# Fitting a minibinder to segregation and condensation protein B

The target is segregation and condensation protein B from Eubacteriales, a member of a family that helps organize bacterial chromosomes.

The target sequence, which may cover only one domain: MLDQKTIEGIIEAMLFVHGDPLPLSKICEAIGMDESSVYAILESMMKKYSASDRGIQLRKIKDSYQFCTKQEYASYVSKIYVKHISQTLSNAAFETLAIIAYNEPVTKATIEQIRGVSSDSSVTKLLERNLIREAGKLDAPGRPVLYETTEEFLRCFGLSSLDELPPVDTLLNADKK

The site is mostly helical, with some adjoining loops. It includes nonpolar target residues such as F94, A98, F153 and F157, along with polar ones such as N91, E95 and Q113.

The starting design is a 63-residue minibinder: MTPEEFYAEYLRRRYDAAERRVEELAARLRDGPSPETLRELGIALKELRARREAYRLDEFARR

Co-folded model of the target and the binder:
Amino acid sequence: MLDQKTIEGIIEAMLFVHGDPLPLSKICEAIGMDESSVYAILESMMKKYSASDRGIQLRKIKDSYQFCTKQEYASYVSKIYVKHISQTLSNAAFETLAIIAYNEPVTKATIEQIRGVSSDSSVTKLLERNLIREAGKLDAPGRPVLYETTEEFLRCFGLSSLDELPPVDTLLNADKK
Amino acid sequence: MTPEEFYAEYLRRRYDAAERRVEELAARLRDGPSPETLRELGIALKELRARREAYRLDEFARR
């Protein structure tokens, strides 16, 4: 029979390695414990990390759990990602990334329609850098691949979710009085 | 130069300016990714698409 400190260590290791939100049901299956028991341990862990002077926290997203950095340190964390990304991506790659972020999920054909030029190399580079990923196939002739941004993109821009992107605002163009 | 040629040059200049704006914003992102600069780039890409379309429509109409 495992004690609570050992179970917490197992959960911590799984969340650290997984990176993405991990469903409660998957944690329960891996440990061999019931959901109410694991839920109570996770809630206890959330309180411990929330009160900690550490740079990470445990957050709940619907029925899943994830380690993330505390929002108060986002500007410092993004400096590491900004420096690495800005030194390796071309202007074309940033154009493509902006299109995907504001139109996801989106096909390469649509990206090219907006850009007016081929985007094969830009899409390939963004995939290699894990800033975008395949989000399935469009239900249309040829079944073209759909693309979306990733958690790495969010970390690079210091965002917790895509909803934090400033909305595309046309007031600057409409404010003529 | 004809009036049609002056208008075509006007549209080309606007198209070129939109391209330069996109290049400037992409370069700004390379210097420092930010959500606000990403938004400005999204807007600039919409404008570039509109200016490209206007230029291309005029070009075809003159043939």

It meets the target with helix 1, helix 2 and the loop between them. All structures here are computed, and every statement about binding rests on a prediction for the interface, with nothing measured. Each substitution is made in the binder, on the running best, and the resulting mutant is compared with that design.

## The face of helix 1

L29S replaces a helix 1 leucine that rests against target F94 and F157. Predicted affinity decreases sharply, and the mutant cannot be placed reliably on the target. Serine is short and polar, so it probably leaves uncovered the aromatic surface that leucine buries.

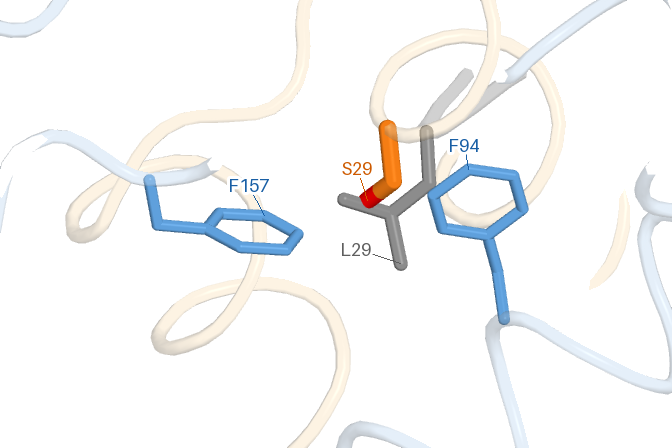
L29S beside target F94 and F157, with the old side chain in gray, the new one in orange and target residues in blue. Only one of the repeated predictions is pictured each time, with dashes for its possible hydrogen bonds; some don't hold up in repeat predictions, and the text doesn't count them.

A26Q lengthens an alanine that sits against target N91, one turn earlier. This mutant is predicted to bind worse, and its position on the target is uncertain. The space beside target N91 may be too tight for glutamine.

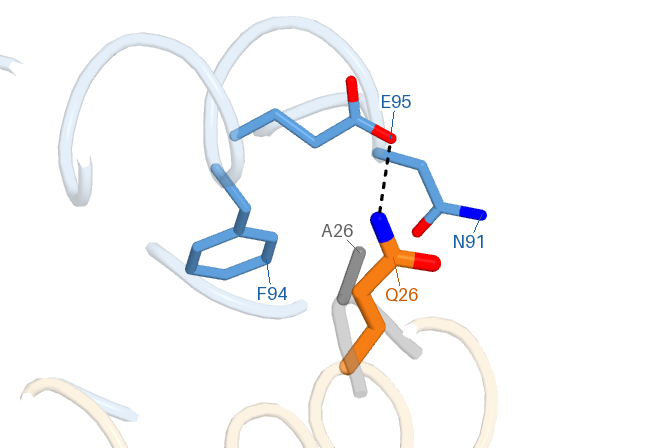
A26Q with target N91, F94 and E95.

E23D shortens an acidic helix 1 side chain that only grazes target N91. Predicted affinity increases, and the substitution is carried forward. The new aspartate lies near target E95, a pairing of like charges that would normally be unfavorable, so the contacts do not explain the gain.

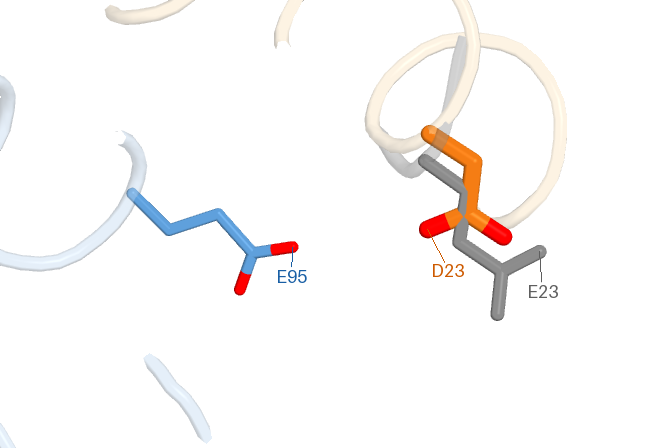
E23D near target E95.

## Helix 2 and the end of helix 1

L41F puts an aromatic ring in place of a helix 2 leucine that touches target F94 and A98. It is predicted to destabilize the complex greatly, and no dependable arrangement emerges. Both side chains are hydrophobic, which points to shape: the larger, rigid ring may not fit where leucine does.

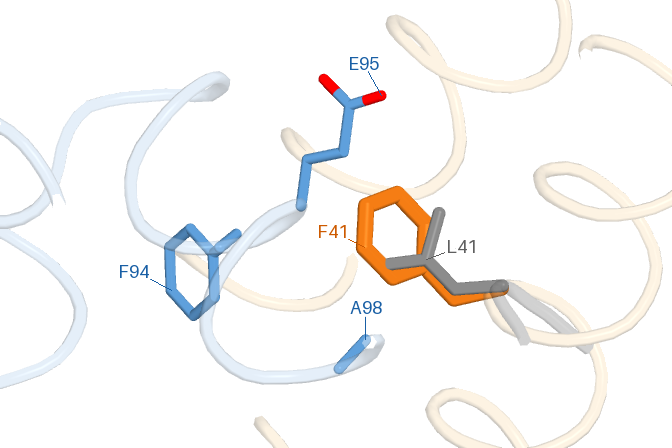
L41F with target F94, E95 and A98.

R49D reverses the charge of an arginine that leans on target I114, further along helix 2. The modelled interface deteriorates. Aspartate only brushes target Q113 and I114, although binder R30 gains a contact with target N91. The shorter side chain probably lacks the reach to cover the target isoleucine.

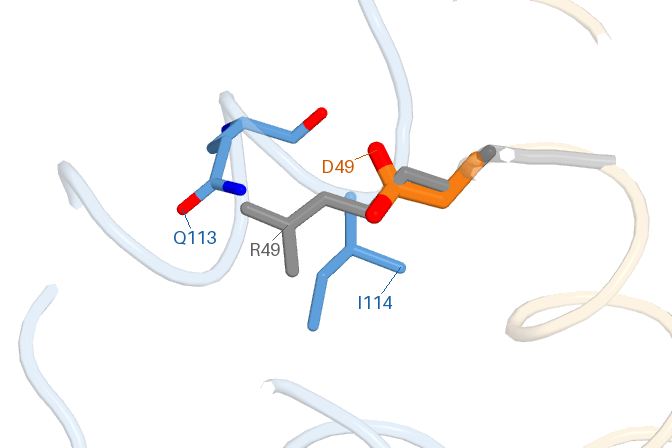
R49D beside target Q113 and I114.

R30Y changes an arginine near the end of helix 1. This residue lies against target F94, hydrogen bonds to the backbone of target L89 and has a backbone hydrogen bond with target S86. Predicted affinity is far lower, with no trustworthy placement of the binder. A bulky ring may be hard to accommodate so near the target backbone.

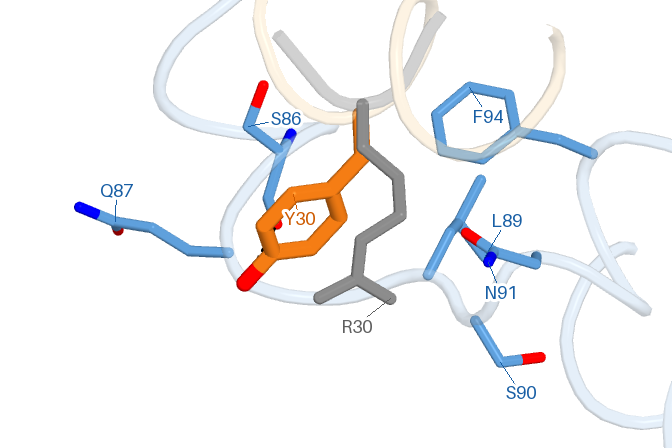
R30Y among target S86, L89, N91 and F94.

L38R introduces a charge at a helix 2 leucine surrounded by target A98, F153, F157 and L165. The mutant is predicted to bind much worse, and its binding geometry is unresolved. These neighbors form a nonpolar pocket, where arginine would probably lose contact with water and find no opposite charge in return.

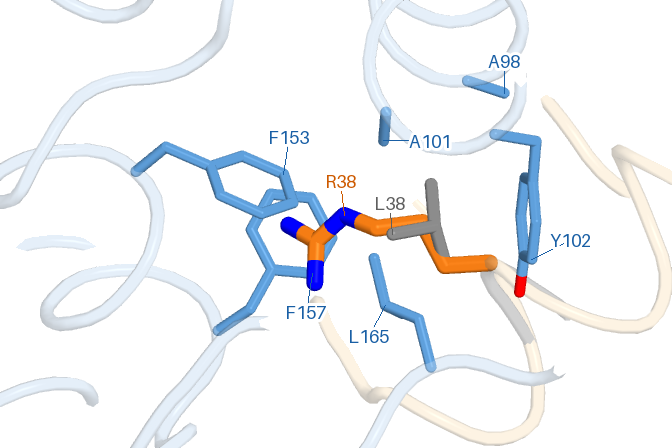
L38R laid onto the earlier design's pose, among target A98, F153, F157 and L165.

R49Q exchanges the arginine on target I114 for a neutral amide. The modelled interface improves, and R49Q joins E23D in the running best. Glutamine keeps the contact with target I114, while binder L38 gains one with target Y102. Taken with R49D, this suggests that the position needs enough length to reach the target but can do without a positive charge.

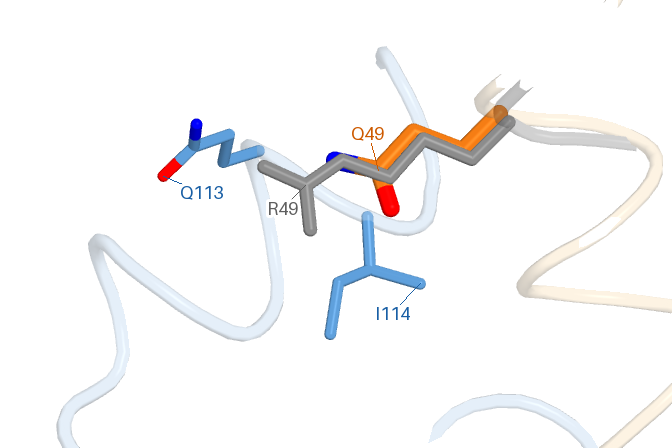
R49Q beside target Q113 and I114.

R39Y replaces a helix 2 arginine that lies against P166 in a target loop. Predicted affinity decreases. Tyrosine touches both target P166 and V168, but binder L38, L41 and L45 lose their respective contacts with target Y102, F94 and E95. The ring may shift the helix, so that a local gain costs packing elsewhere.

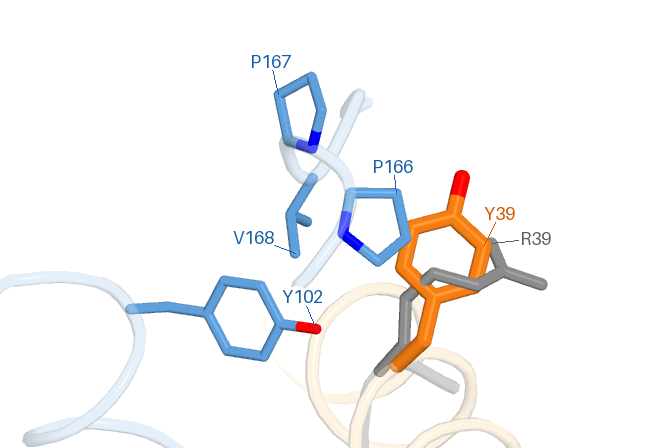
R39Y with target Y102, P166, P167 and V168.

L41F comes up again, now in the presence of R49Q, with the leucine still against target F94 and A98. Predicted affinity is much lower, and the binder again has no reliable placement. The repeat supports the idea that the space at position 41 is restricted.

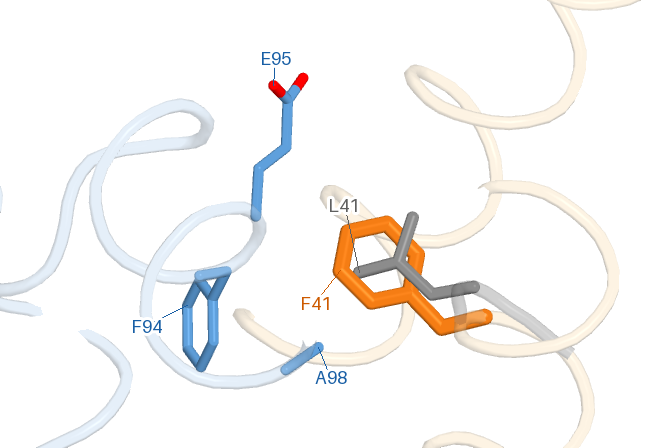
L41F in the design carrying R49Q, with target F94, E95 and A98.

## Around the connecting loop

P33D alters the proline between the binder's helices, which contacts target V82, I85 and F157. The modelled interface deteriorates severely, leaving the new contacts uncertain. Proline offers a nonpolar ring and restrains the backbone. Aspartate does neither, and either loss could contribute.

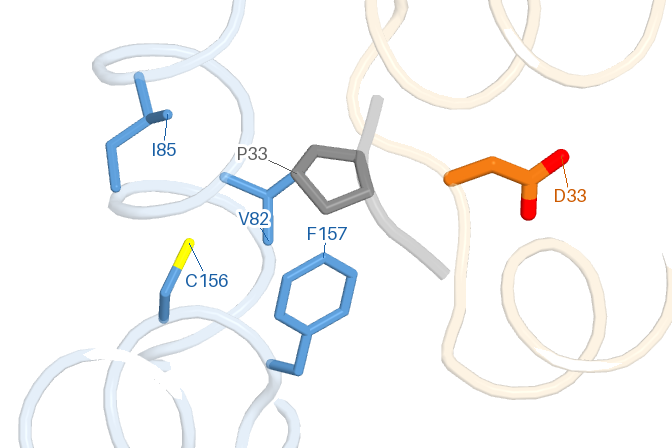
P33D with target V82, I85, C156 and F157.

R30A trims the arginine shortly before the loop, which in the running best touches target F94 and hydrogen bonds to the backbone of target L89. A large decrease in predicted affinity follows. Alanine still meets target F94, but the hydrogen bond is gone and binder L41 loses its own contact with that ring. The cost may therefore involve packing beyond position 30.

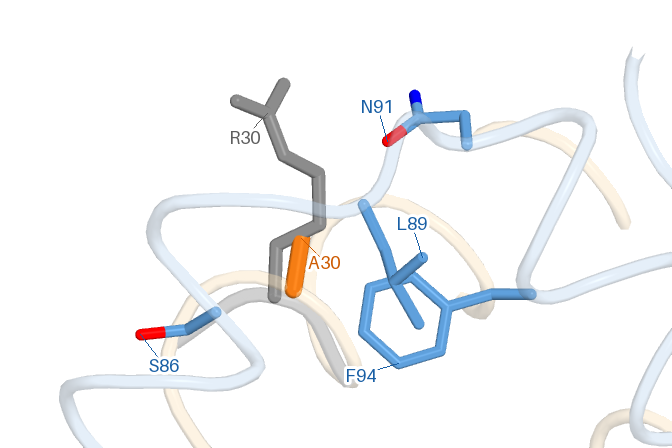
R30A with target S86, L89, N91 and F94.

## The middle turns of helix 2

L45Y enlarges a leucine that sits on target E95 and I99. The substitution is predicted to destabilize the complex strongly, and the prediction gives no clear binding mode. As at position 41, an aromatic ring may be too large for a space that suits leucine.

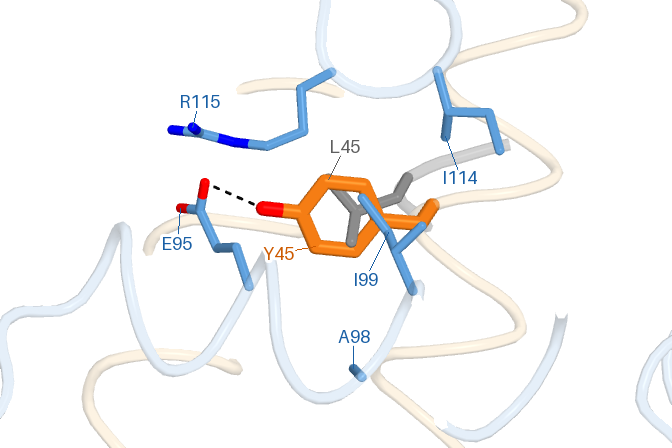
L45Y among target E95, A98, I99, I114 and R115.

L38N places an amide at the leucine now enclosed by target A98, Y102, F153 and F157. Predicted affinity decreases steeply, and the mutant's pose is in doubt. Asparagine is neutral and fairly close to leucine in size, so this result and L38R together suggest that the pocket disfavors polar groups, charged or not.

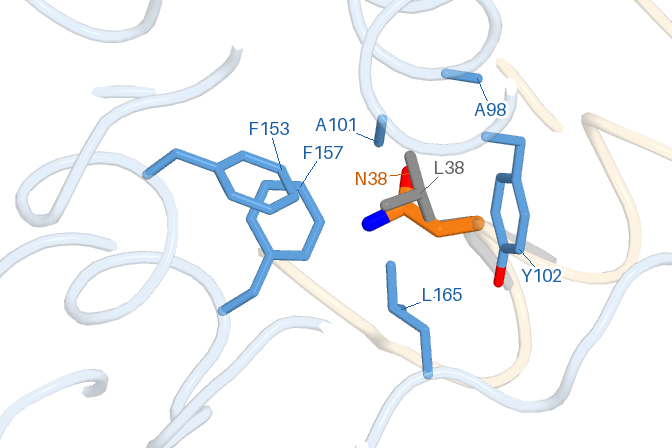
L38N laid onto the earlier design's pose, among target A98, Y102, F153 and F157.

I43T swaps an isoleucine touching target V168 for a smaller, more polar branched residue. The mutant is predicted to bind worse. Threonine makes only glancing contact with the valine, so the likely cost is a small patch of hydrophobic packing.

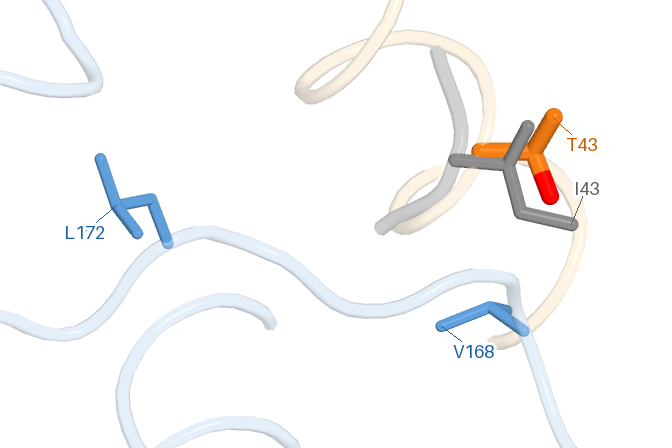
I43T near target V168 and L172.

G42A adds a methyl group where glycine scarcely reaches target A98 and L172. Predicted affinity is higher, and the running best now carries E23D/G42A/R49Q. Alanine settles against target Y102. Binder R39 and Q49 gain hydrogen bonds to the backbones of target P167 and Q113, respectively, and binder L41 gains contact with target E95. The methyl probably fills a small gap, and alanine's stronger preference for helices may also help.

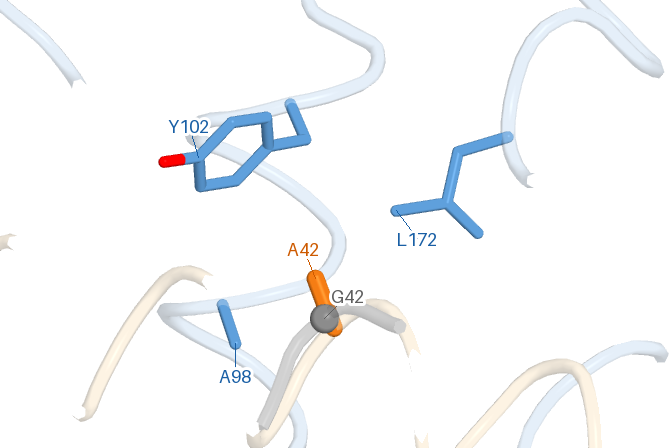
G42A with target A98, Y102 and L172.

## Positions flanking the hydrophobic center

R30G removes the side chain from the helix 1 residue that touches target F94 and makes backbone-mediated hydrogen bonds with target S86 and L89. Predicted affinity is essentially unchanged, and the running best keeps its arginine. Glycine only skims target S86 and F94. The contacts do not explain why it is tolerated when alanine and tyrosine are not, although the three substitutions are made in different backgrounds. The arginine's hydrogen bonds thus cannot be called indispensable.

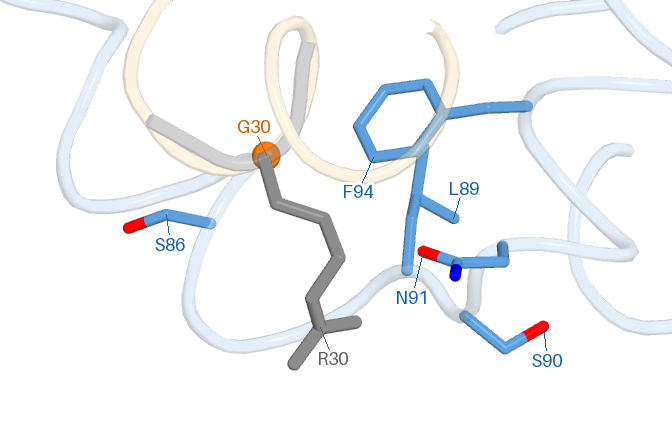
R30G with target S86, L89, S90, N91 and F94.

V22Y brings a large aromatic side chain to a helix 1 position where valine rests on target E95. This mutant is predicted to bind far worse. Tyrosine keeps that contact and adds a hydrogen bond to target E95, binder D23 is no longer close to that like charge, and binder P33 gains contact with target F94. However, binder L29 loses target F157 and binder L38 loses target Y102. Disturbed packing at these leucines plausibly outweighs the apparent gains.

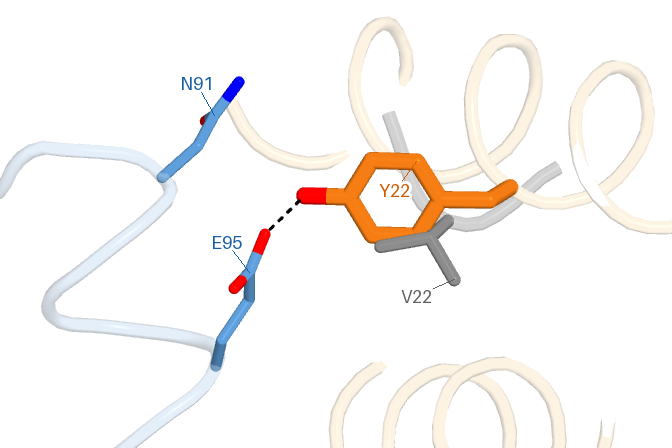
V22Y beside target N91 and E95.

E36M replaces a glutamate near the start of helix 2 that has only marginal contact with target P166. The modelled interface is about as good as before, and the substitution is not kept. Methionine does lie against the proline, but this contact may be too peripheral to matter.

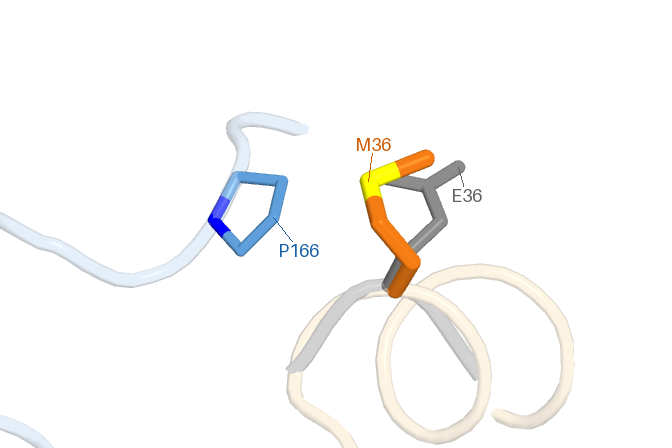
E36M next to target P166.

## The whole interface

The best design overall is E23D/G42A/R49Q, with a confidently modelled interface and a predicted affinity far higher than that of the start.

Its sequence: MTPEEFYAEYLRRRYDAAERRVDELAARLRDGPSPETLRELAIALKELQARREAYRLDEFARR

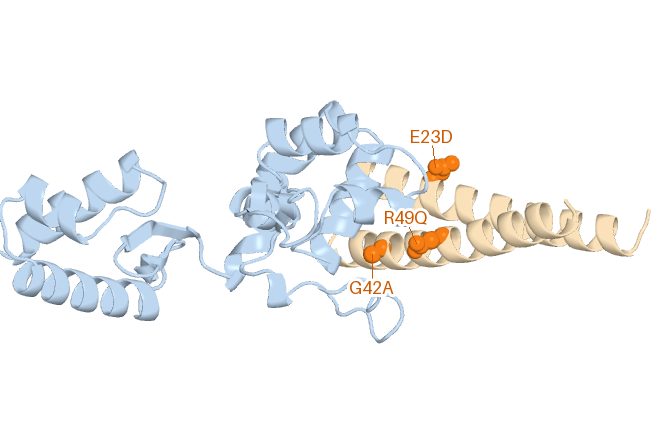
The final complex, with the target in pale blue, the binder in pale orange and the side chains of E23D/G42A/R49Q as orange spheres.

The predictions favor a closely fitted nonpolar center. Binder L29, P33 and L38 cover the aromatic patch formed by target F94, F153 and F157, while binder L41 and L45 follow the target helix bearing E95, A98 and I99. Around them, the preferred binder residues are compact valine at 22, alanine at 26 and 42, and isoleucine at 43 against target V168.

Among the binder's polar positions, the predictions favor glutamine at 49, which reaches target I114 and the backbone of target Q113, and arginine over tyrosine at 39. Aspartate is preferred to glutamate at 23 for no evident reason, and position 30 accepts arginine or, in the final background, glycine.

The changes to avoid, on these predictions, are polar or charged side chains at 29, 33 and 38, aromatic rings at 22, 30, 41 and 45, alanine at 30 and aspartate at 49. An added contact at the edge appears to be worth little if the central leucines lose their packing.